The target is the cadherin domain of Protocadherin-15.

Target sequence: SKRIYKGMVAPDAVKGTPITTVYAEDADPPGLPASRVRYRVDDVQFPYPASIFEVEEDSGRVITRVNLNEEPTTIFKLVVVAFDDGEPVMSSSATVKILVLHPGEIPRF

Starting binder sequence: MTYFELFEQADPKQEKILAEDIRYAADNLAAGVSKEELIKIFRGWRDNPEKKEIDPKNYPIAKLIYEVIIKALQ

Predicted starting complex, target first:
Amino acid sequence: SKRIYKGMVAPDAVKGTPITTVYAEDADPPGLPASRVRYRVDDVQFPYPASIFEVEEDSGRVITRVNLNEEPTTIFKLVVVAFDDGEPVMSSSATVKILVLHPGEIPRF
Amino acid sequence: MTYFELFEQADPKQEKILAEDIRYAADNLAAGVSKEELIKIFRGWRDNPEKKEIDPKNYPIAKLIYEVIIKALQ
Repeated sequence: SKRIYKGMVAPDAVKGTPITTVYAEDADPPGLPASRVRYRVDDVQFPYPASIFEVEEDSGRVITRVNLNEEPTTIFKLVVVAFDDGEPVMSSSATVKILVLHPGEIPRF
Repeated sequence: MTYFELFEQADPKQEKILAEDIRYAADNLAAGVSKEELIKIFRGWRDNPEKKEIDPKNYPIAKLIYEVIIKALQ
């Protein structure tokens, strides 16, 4: 039930570079009951990663907000929340770990 | 084996080893150490992982990490 997504990014990747896609059915708890699921980054528990990465609301696709050339962190831990349009709103979350491939000259996958 | 495959399979301790070695390589390149010299260092650790202060049960994964980094430097 606890899913950890992992992705990688080169530090010189342009803004908007896709990392991975989070799916609500894989989140904890799985299976939100209402018909529309949307995604957001948890910026309360982990505010710094939220300033570096964002998630597309409708798709769950995690992307970069900025390049990482000056960033000292090698592994980020980001929490993505999936929530529905029910009443009450039901939600679930997944962890995304993102590896920054320092230095920029090391070949990308 | 690729960086992604290593990272995907890694537990938190193995993630730390991977991150530290990536940072080590990056810092040394920035300091002017040649890729050739770094390759020699990582080959040394690949062949003699006991020279690193890591838990011996992680030697197999550490060797794979070194091989991936060596390949990336070439």

All structures and binding effects described here were predicted by computation, and none was measured.

## Design 1: F4A + I22R + K35Y

F4A + I22R + K35Y gave a far poorer predicted binder than the starting design, which remained the parent. In the parent, binder F4 in helix 1 rested on target M8, and binder I22 in helix 2 lay against target L99, L101 and H102. Binder K35 in helix 3 had no stable partner. The variant could not be placed reliably. Removing a ring and putting a charge against leucines could each have hurt, but their effects were not separated.

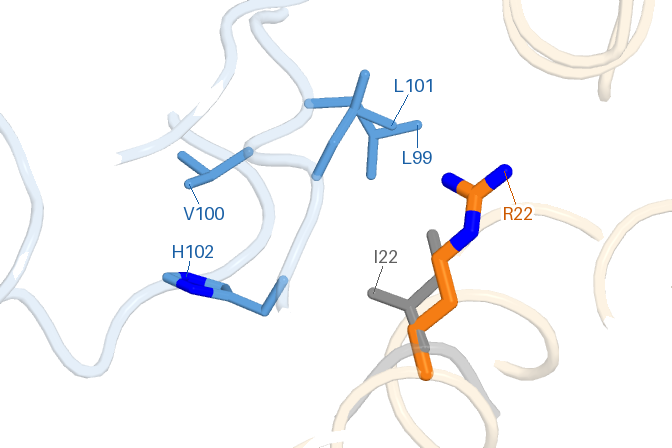
I22R laid onto the parent's pose near target L99, L101 and H102, with the old side chain gray, the new one orange and target residues blue. Only one of the repeated predictions is pictured each time, with dashes for its possible hydrogen bonds; some don't hold up in repeat predictions, and the text doesn't count them.

## Design 2: A72N

A72N was predicted to be beneficial, and this design became the parent. The alanine in helix 4 had packed against target I106, whereas the asparagine only grazed target E105. Elsewhere, binder I22 picked up target T74. A polar amide may suit this target loop, though the contacts did not clearly explain the gain.

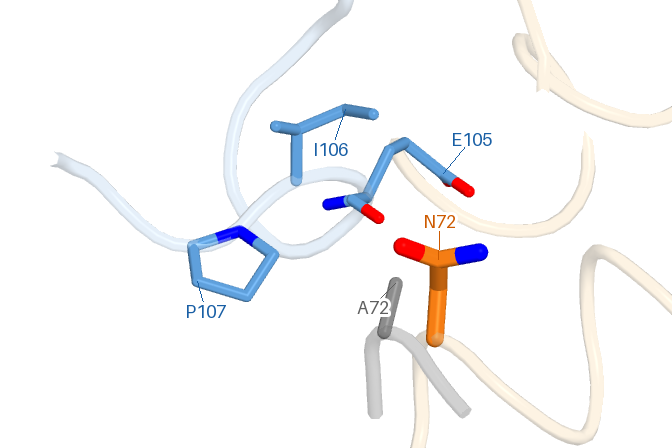
A72N beside target E105, I106 and P107.

## Design 3: F7M + E15L + N72L

The combination F7M + E15L + N72L was predicted to be strongly deleterious. In the parent, binder F7 in helix 1 nestled among target K6, I75, K97, I98 and L99, while binder E15 in helix 2 formed salt bridges with K6 and K97. The variant gave up that ring, that charge and the new asparagine together, and no dependable complex emerged to show which mattered most.

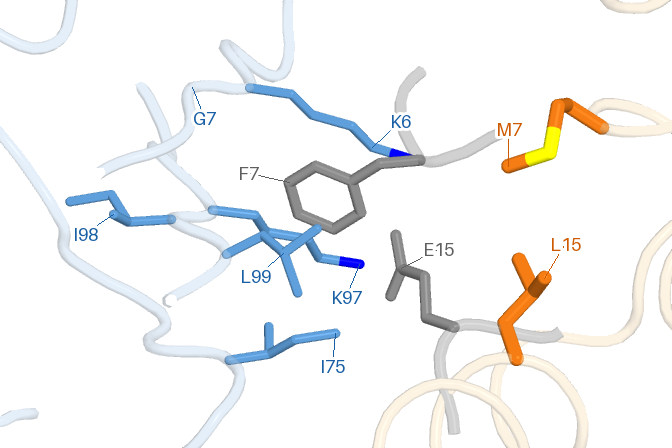
F7M + E15L overlaid on the parent's pose, with target K6, I75, K97 and L99.

## Design 4: A19L

On its own, A19L made a poorer predicted binder. The leucine in helix 2 touched target T74 and I75, as the alanine had, but the binder shifted. Its F4 reached target G7, while its I22 left target T74 and L99 and its R23 lost a hydrogen bond to the backbone of target P72. The extra bulk seemed to cost the neighbouring residues more than it contributed.

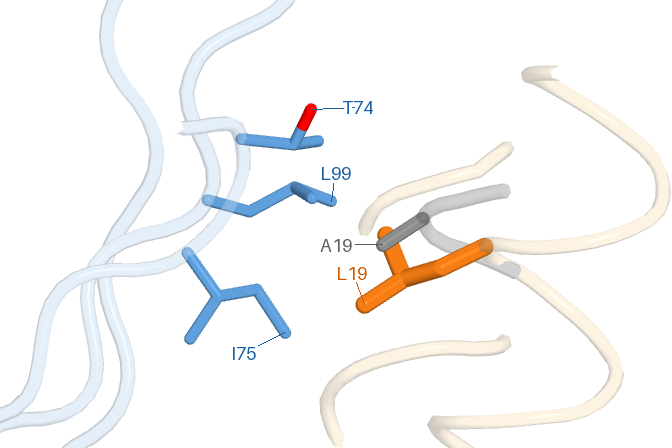
A19L with target T74, I75 and L99.

## Design 5: P12E + A19L + K35R

P12E + A19L + K35R produced a far better predicted binder and was carried forward. Binder P12 in helix 2 had only brushed target K97, whereas the glutamate formed a salt bridge with target K77. Binder L19 covered target T73 as well as T74 and I75, and binder position 35 still had no lasting contact. The pose moved, bringing binder Y3, F4 and I22 against target G104, G7 and L101, respectively, with the same losses as in design 4.

Since A19L alone had been unfavourable, the gain evidently needed at least one of the other replacements. Pairing an acid with a target lysine is an attractive explanation, but P12E was not tested alone.

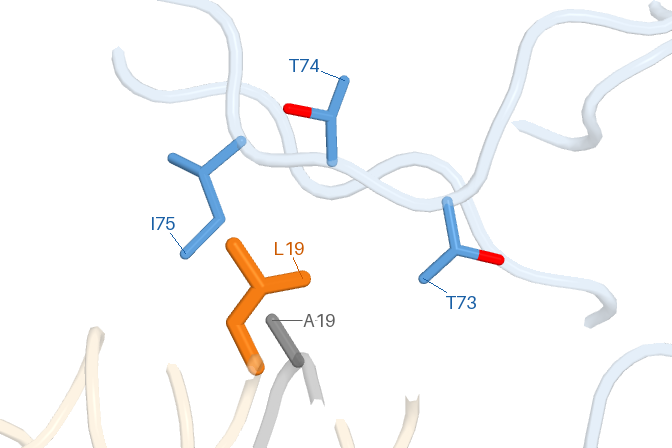
A19L with target T73, T74 and I75.

## Design 6: Y3H + N72S

Against the new parent, Y3H + N72S was predicted to be highly deleterious. Binder Y3 in helix 1 had leaned on target L101 and G104, and binder N72 had come to lie along target G104 and E105, hydrogen bonding to the E105 backbone. Both new side chains were shorter and may have fallen short of these partners, although the variant had no trustworthy pose to confirm it.

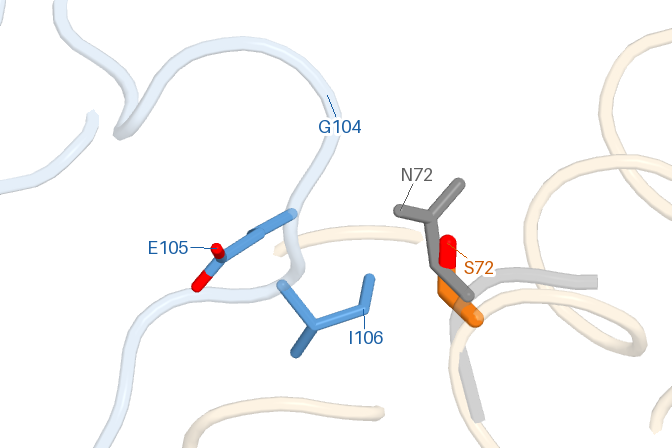
N72S superimposed on the parent's pose, next to target G104, E105 and I106.

## Design 7: A26L + A30F

The design carrying A26L + A30F was a much poorer predicted binder. Both helix 2 alanines had sat against target F109, with binder A26 also touching target P107. Larger hydrophobic groups help only where there is room for them, and these may have crowded the target loop. No convincing bound arrangement was found.

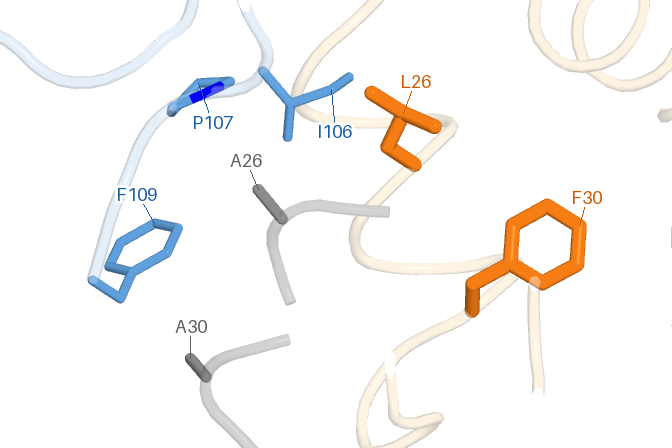
A26L + A30F placed on the parent's pose, with target I106, P107 and F109.

## Design 8: F4M + A26Q

F4M + A26Q was predicted to be beneficial and became the next parent. The flexible methionine kept the phenylalanine's contacts with target K6, G7 and M8. At binder position 26, packing on target P107 and F109 gave way to a hydrogen bond with target T73. Binder Y3 gained target M8 and lost G104, and binder A25 left target I106. Either the new polar contact or a better fit of helix 1 could account for the improvement.

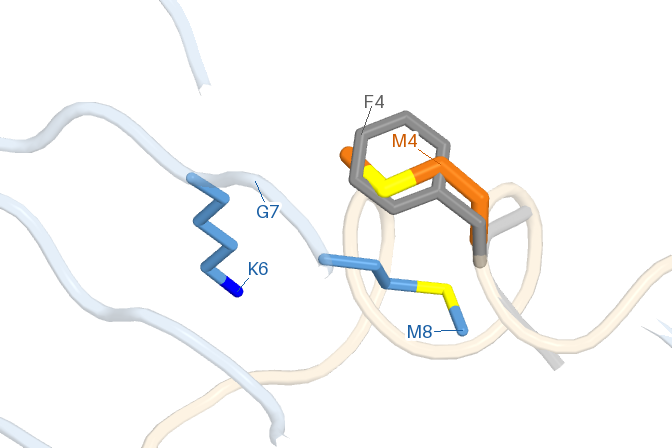
F4M against target K6, G7 and M8.

## Design 9: N72D

N72D was predicted to be roughly neutral, so the parent kept its asparagine. That residue had been hydrogen bonding to the backbone of target G104 and I106. The aspartate instead packed against target I106 and P107 and engaged R108 through backbone hydrogen bonding and a salt bridge. However, binder R35 also ended up near target R108, and repulsion between the arginines may have offset the benefit.

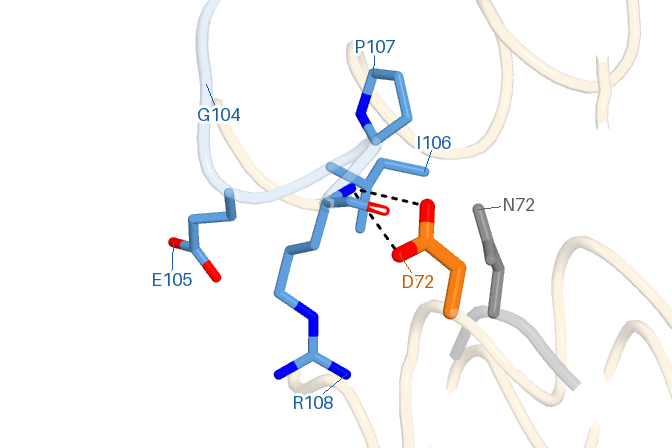
N72D along the target loop from G104 to R108.

## Design 10: Y3S + F7L + E12W

With Y3S + F7L + E12W, the design was a far poorer predicted binder. It gave up the tyrosine that covered target M8 and L101, the phenylalanine lying across the target strands, and the acid paired with target K77. Its position on the target was too uncertain to interpret, and any of these losses could have contributed.

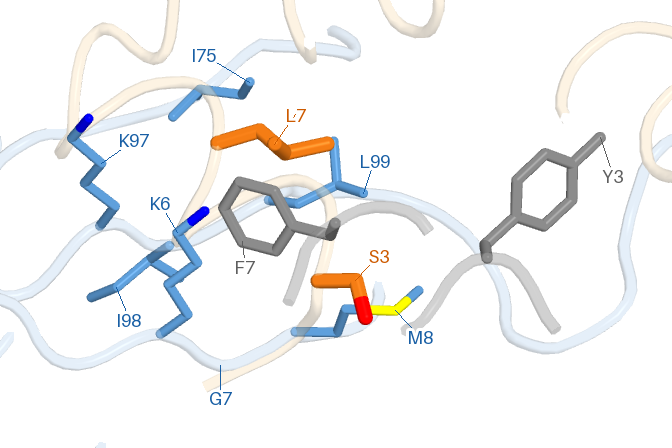
Y3S + F7L mapped onto the parent's pose, with target K6, M8, I75, K97 and L99.

## Design 11: F7I

The single replacement F7I was predicted to be strongly deleterious. Isoleucine still reached target I75 and K97 but no longer K6, I98 or L99, and the backbone hydrogen bond switched from K6 to K97. Binder A10 and E15 also lost their polar links to target K6. New contacts from binder Y3 to target L99 and from binder E8 to target K6 did not compensate. The broad, flat ring apparently filled this site and positioned its neighbours in a way that a smaller, branched side chain could not.

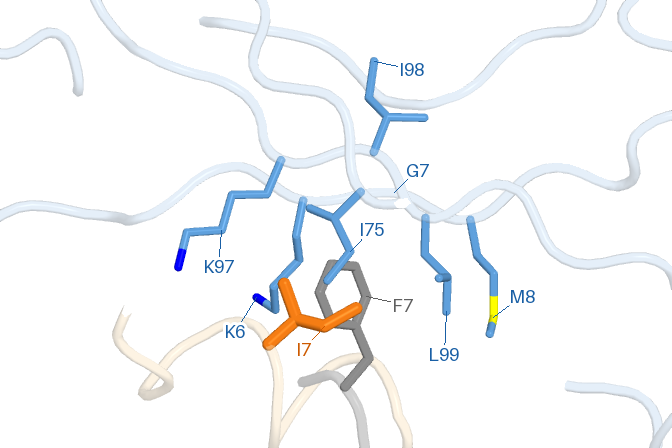
F7I among target K6, I75, K97, I98 and L99.

## Design 12: E8Q

E8Q yielded a poorer predicted binder. The glutamate in helix 1 had only skimmed target K2 and K6. Glutamine made a hydrogen bond to the K6 backbone, while binder M4 lost its packing against that lysine. Charges attract even without close contact, so neutralizing an acid near these lysines may have cost more than the hydrogen bond returned.

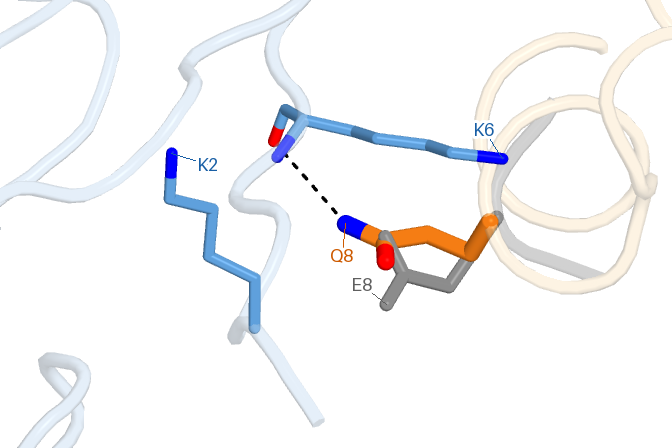
E8Q near target K2 and K6.

## Design 13: Y3L + F7Q + K71W

Y3L + F7Q + K71W was predicted to be severely deleterious, and no reliable pose was obtained. Helix 1 lost the aromatic rings that had faced target M8, L101 and the patch around I75 and L99. Binder K71 in helix 4 had made no consistent contact. A polar glutamine seems ill suited to the largely nonpolar site of binder F7, though the other replacements may share the blame.

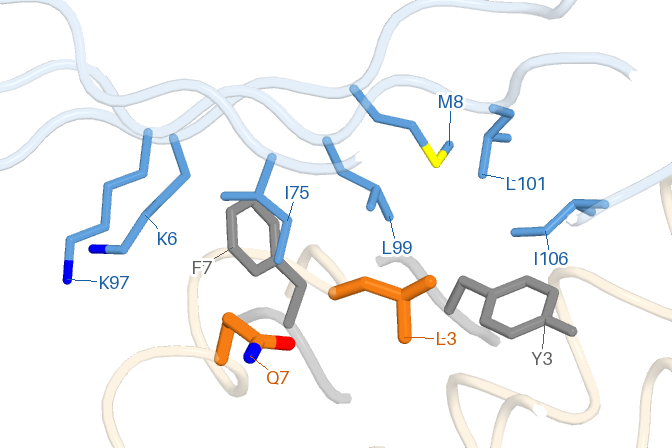
Y3L + F7Q with target K6, M8, I75, K97, L99 and L101.

## Design 14: Y3V + L19Q + K71A

A much poorer predicted binder resulted from Y3V + L19Q + K71A. The valine contacted target E105 and I106 in place of the tyrosine's M8 and L101. The glutamine stayed on target T74 and I75 but lacked the leucine's contact with T73. Binder position 71 had no steady partner before or after, so reduced hydrophobic packing at positions 3 and 19 was the likelier cause.

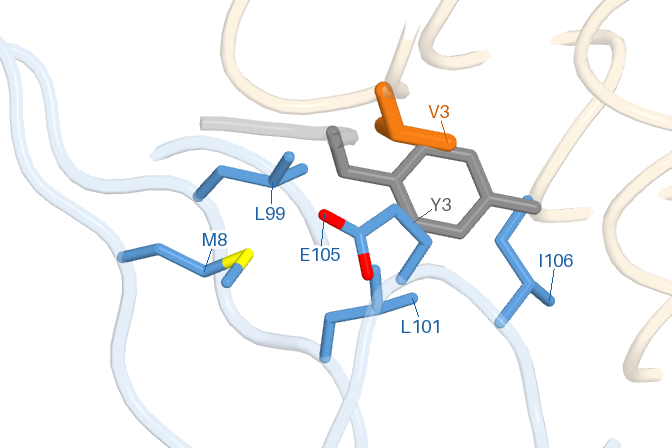
Y3V with target M8, L101, E105 and I106.

## Design 15: E12D + E15L

The pair E12D + E15L was predicted to be highly deleterious. The shorter acid at binder position 12 paired with target K97 instead of K77. Leucine at position 15 touched target I75 but could not reproduce the glutamate's salt bridges with K6 and K97. Binder F7 and E8 gained contacts with target G7 and K6, respectively, but these apparently did not make up for the thinner charge network.

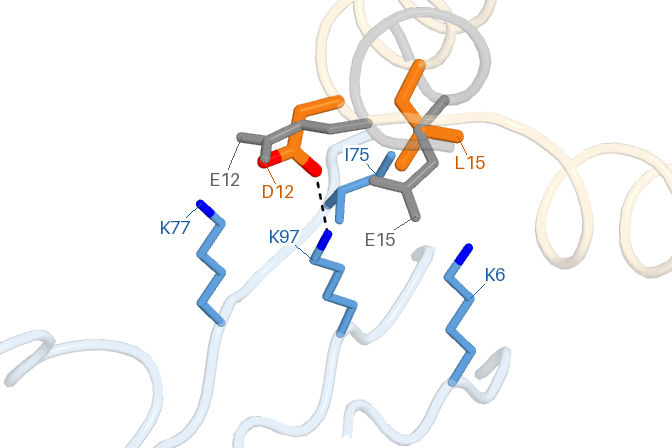
E12D + E15L facing target K6, I75, K77 and K97.

## Design 16: E15P + R35M + K71A

E15P + R35M + K71A made a far poorer predicted binder, with no well-defined placement on the target. Proline removed the charge that had paired with target K6 and K97 and, lacking a backbone amide hydrogen, may also have disrupted helix 2. Binder R35 lay against target I106 and P107 in this parent, so its replacement could have added to the damage.

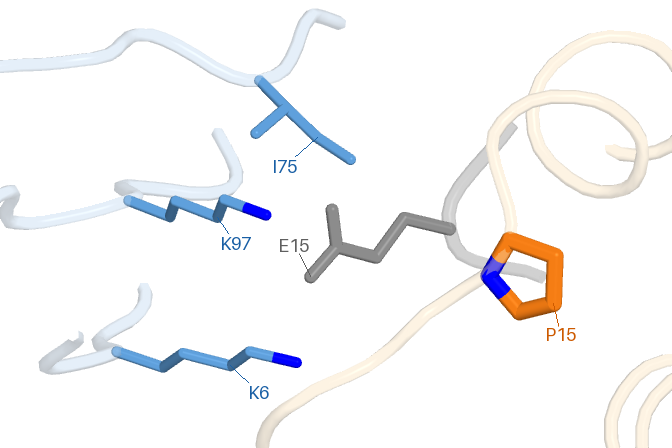
E15P set onto the parent's pose, near target K6, I75 and K97.

## Design 17: Y3S + Q26Y + R35I

Y3S + Q26Y + R35I was predicted to be deleterious. Serine scarcely reached target M8 and L101, the new tyrosine traded the hydrogen bond with target T73 for packing on E105, and isoleucine lost the arginine's hold on target I106 and P107. Binder R23 gained packing on target T73, while binder F7 slipped off target I98. The decline may reflect several losses spread across the interface.

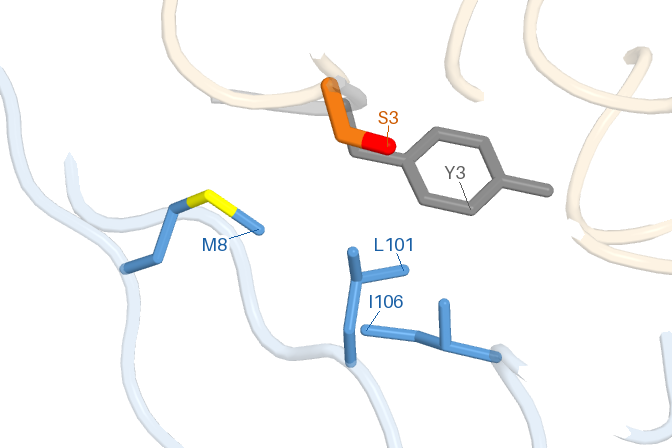
Y3S beside target M8, L101 and I106.

## Design 18: E15L

E15L alone gave a much poorer predicted binder. As in design 15, the salt bridges to target K6 and K97 were exchanged for a hydrophobic contact with I75. Binder E12 picked up target K97, and binder F7 lost target I98. This isolated the importance of E15 and suggested that a nearby acid could not stand in for one placed between those lysines.

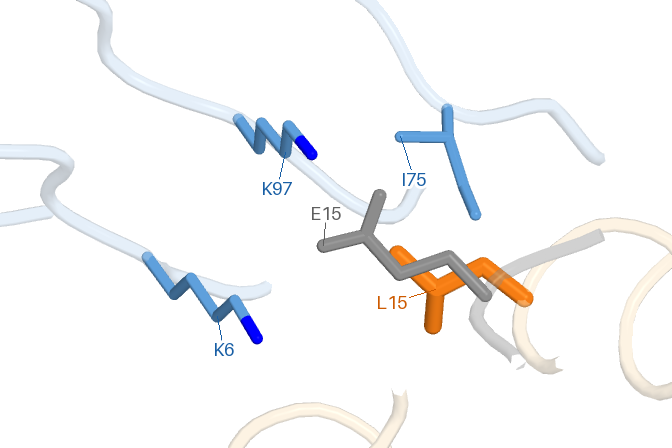
E15L with target K6, I75 and K97.

## The best design and what the target favors

Design 8 ranked highest and was a far better predicted binder than the start. It carried F4M + P12E + A19L + A26Q + K35R + A72N, and its interface was modelled with confidence.

Final binder sequence: MTYMELFEQADEKQEKILLEDIRYAQDNLAAGVSREELIKIFRGWRDNPEKKEIDPKNYPIAKLIYEVIIKNLQ

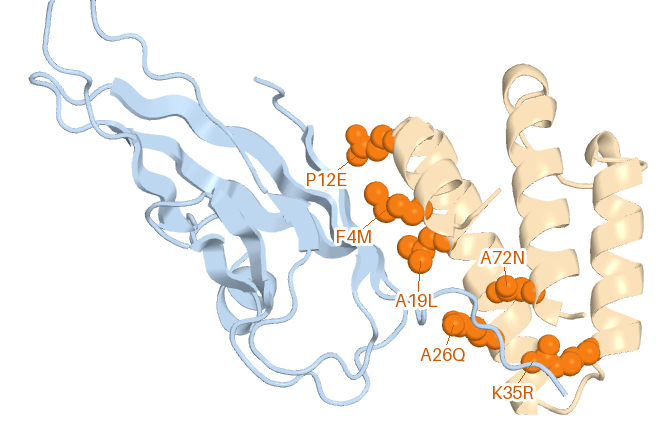
The whole final complex, with the target pale blue, the binder pale orange and side chains that differ from the start shown as orange spheres.

The predictions most clearly favor phenylalanine at binder position 7, spanning target K6, I75 and K97 to L99, and glutamate at position 15, paired with target K6 and K97. A single replacement at either site caused a large drop in predicted binding. The target's lysines also appear to reward glutamate at binder position 8 and, on evidence from combined replacements, at position 12 opposite target K77.

Around that core, the predictions favor binder Y3 over target M8 and L101, binder M4 along target K6 to M8, and a polar binder Q26 beside target T73, although none was tested alone. Binder L19 and R35 belonged to a favourable combination, but the leucine by itself was predicted to be deleterious. At binder position 72, asparagine was preferred to alanine against the target loop, and aspartate did about as well as asparagine.

The predictions argue against trading the binder's F7 ring for an aliphatic or polar group, and against neutralizing its E8 or E15. With less certainty, since these changes came in combinations, they also disfavor shrinking Y3, putting a charge at position 22, or placing bulky hydrophobic residues at positions 26 and 30.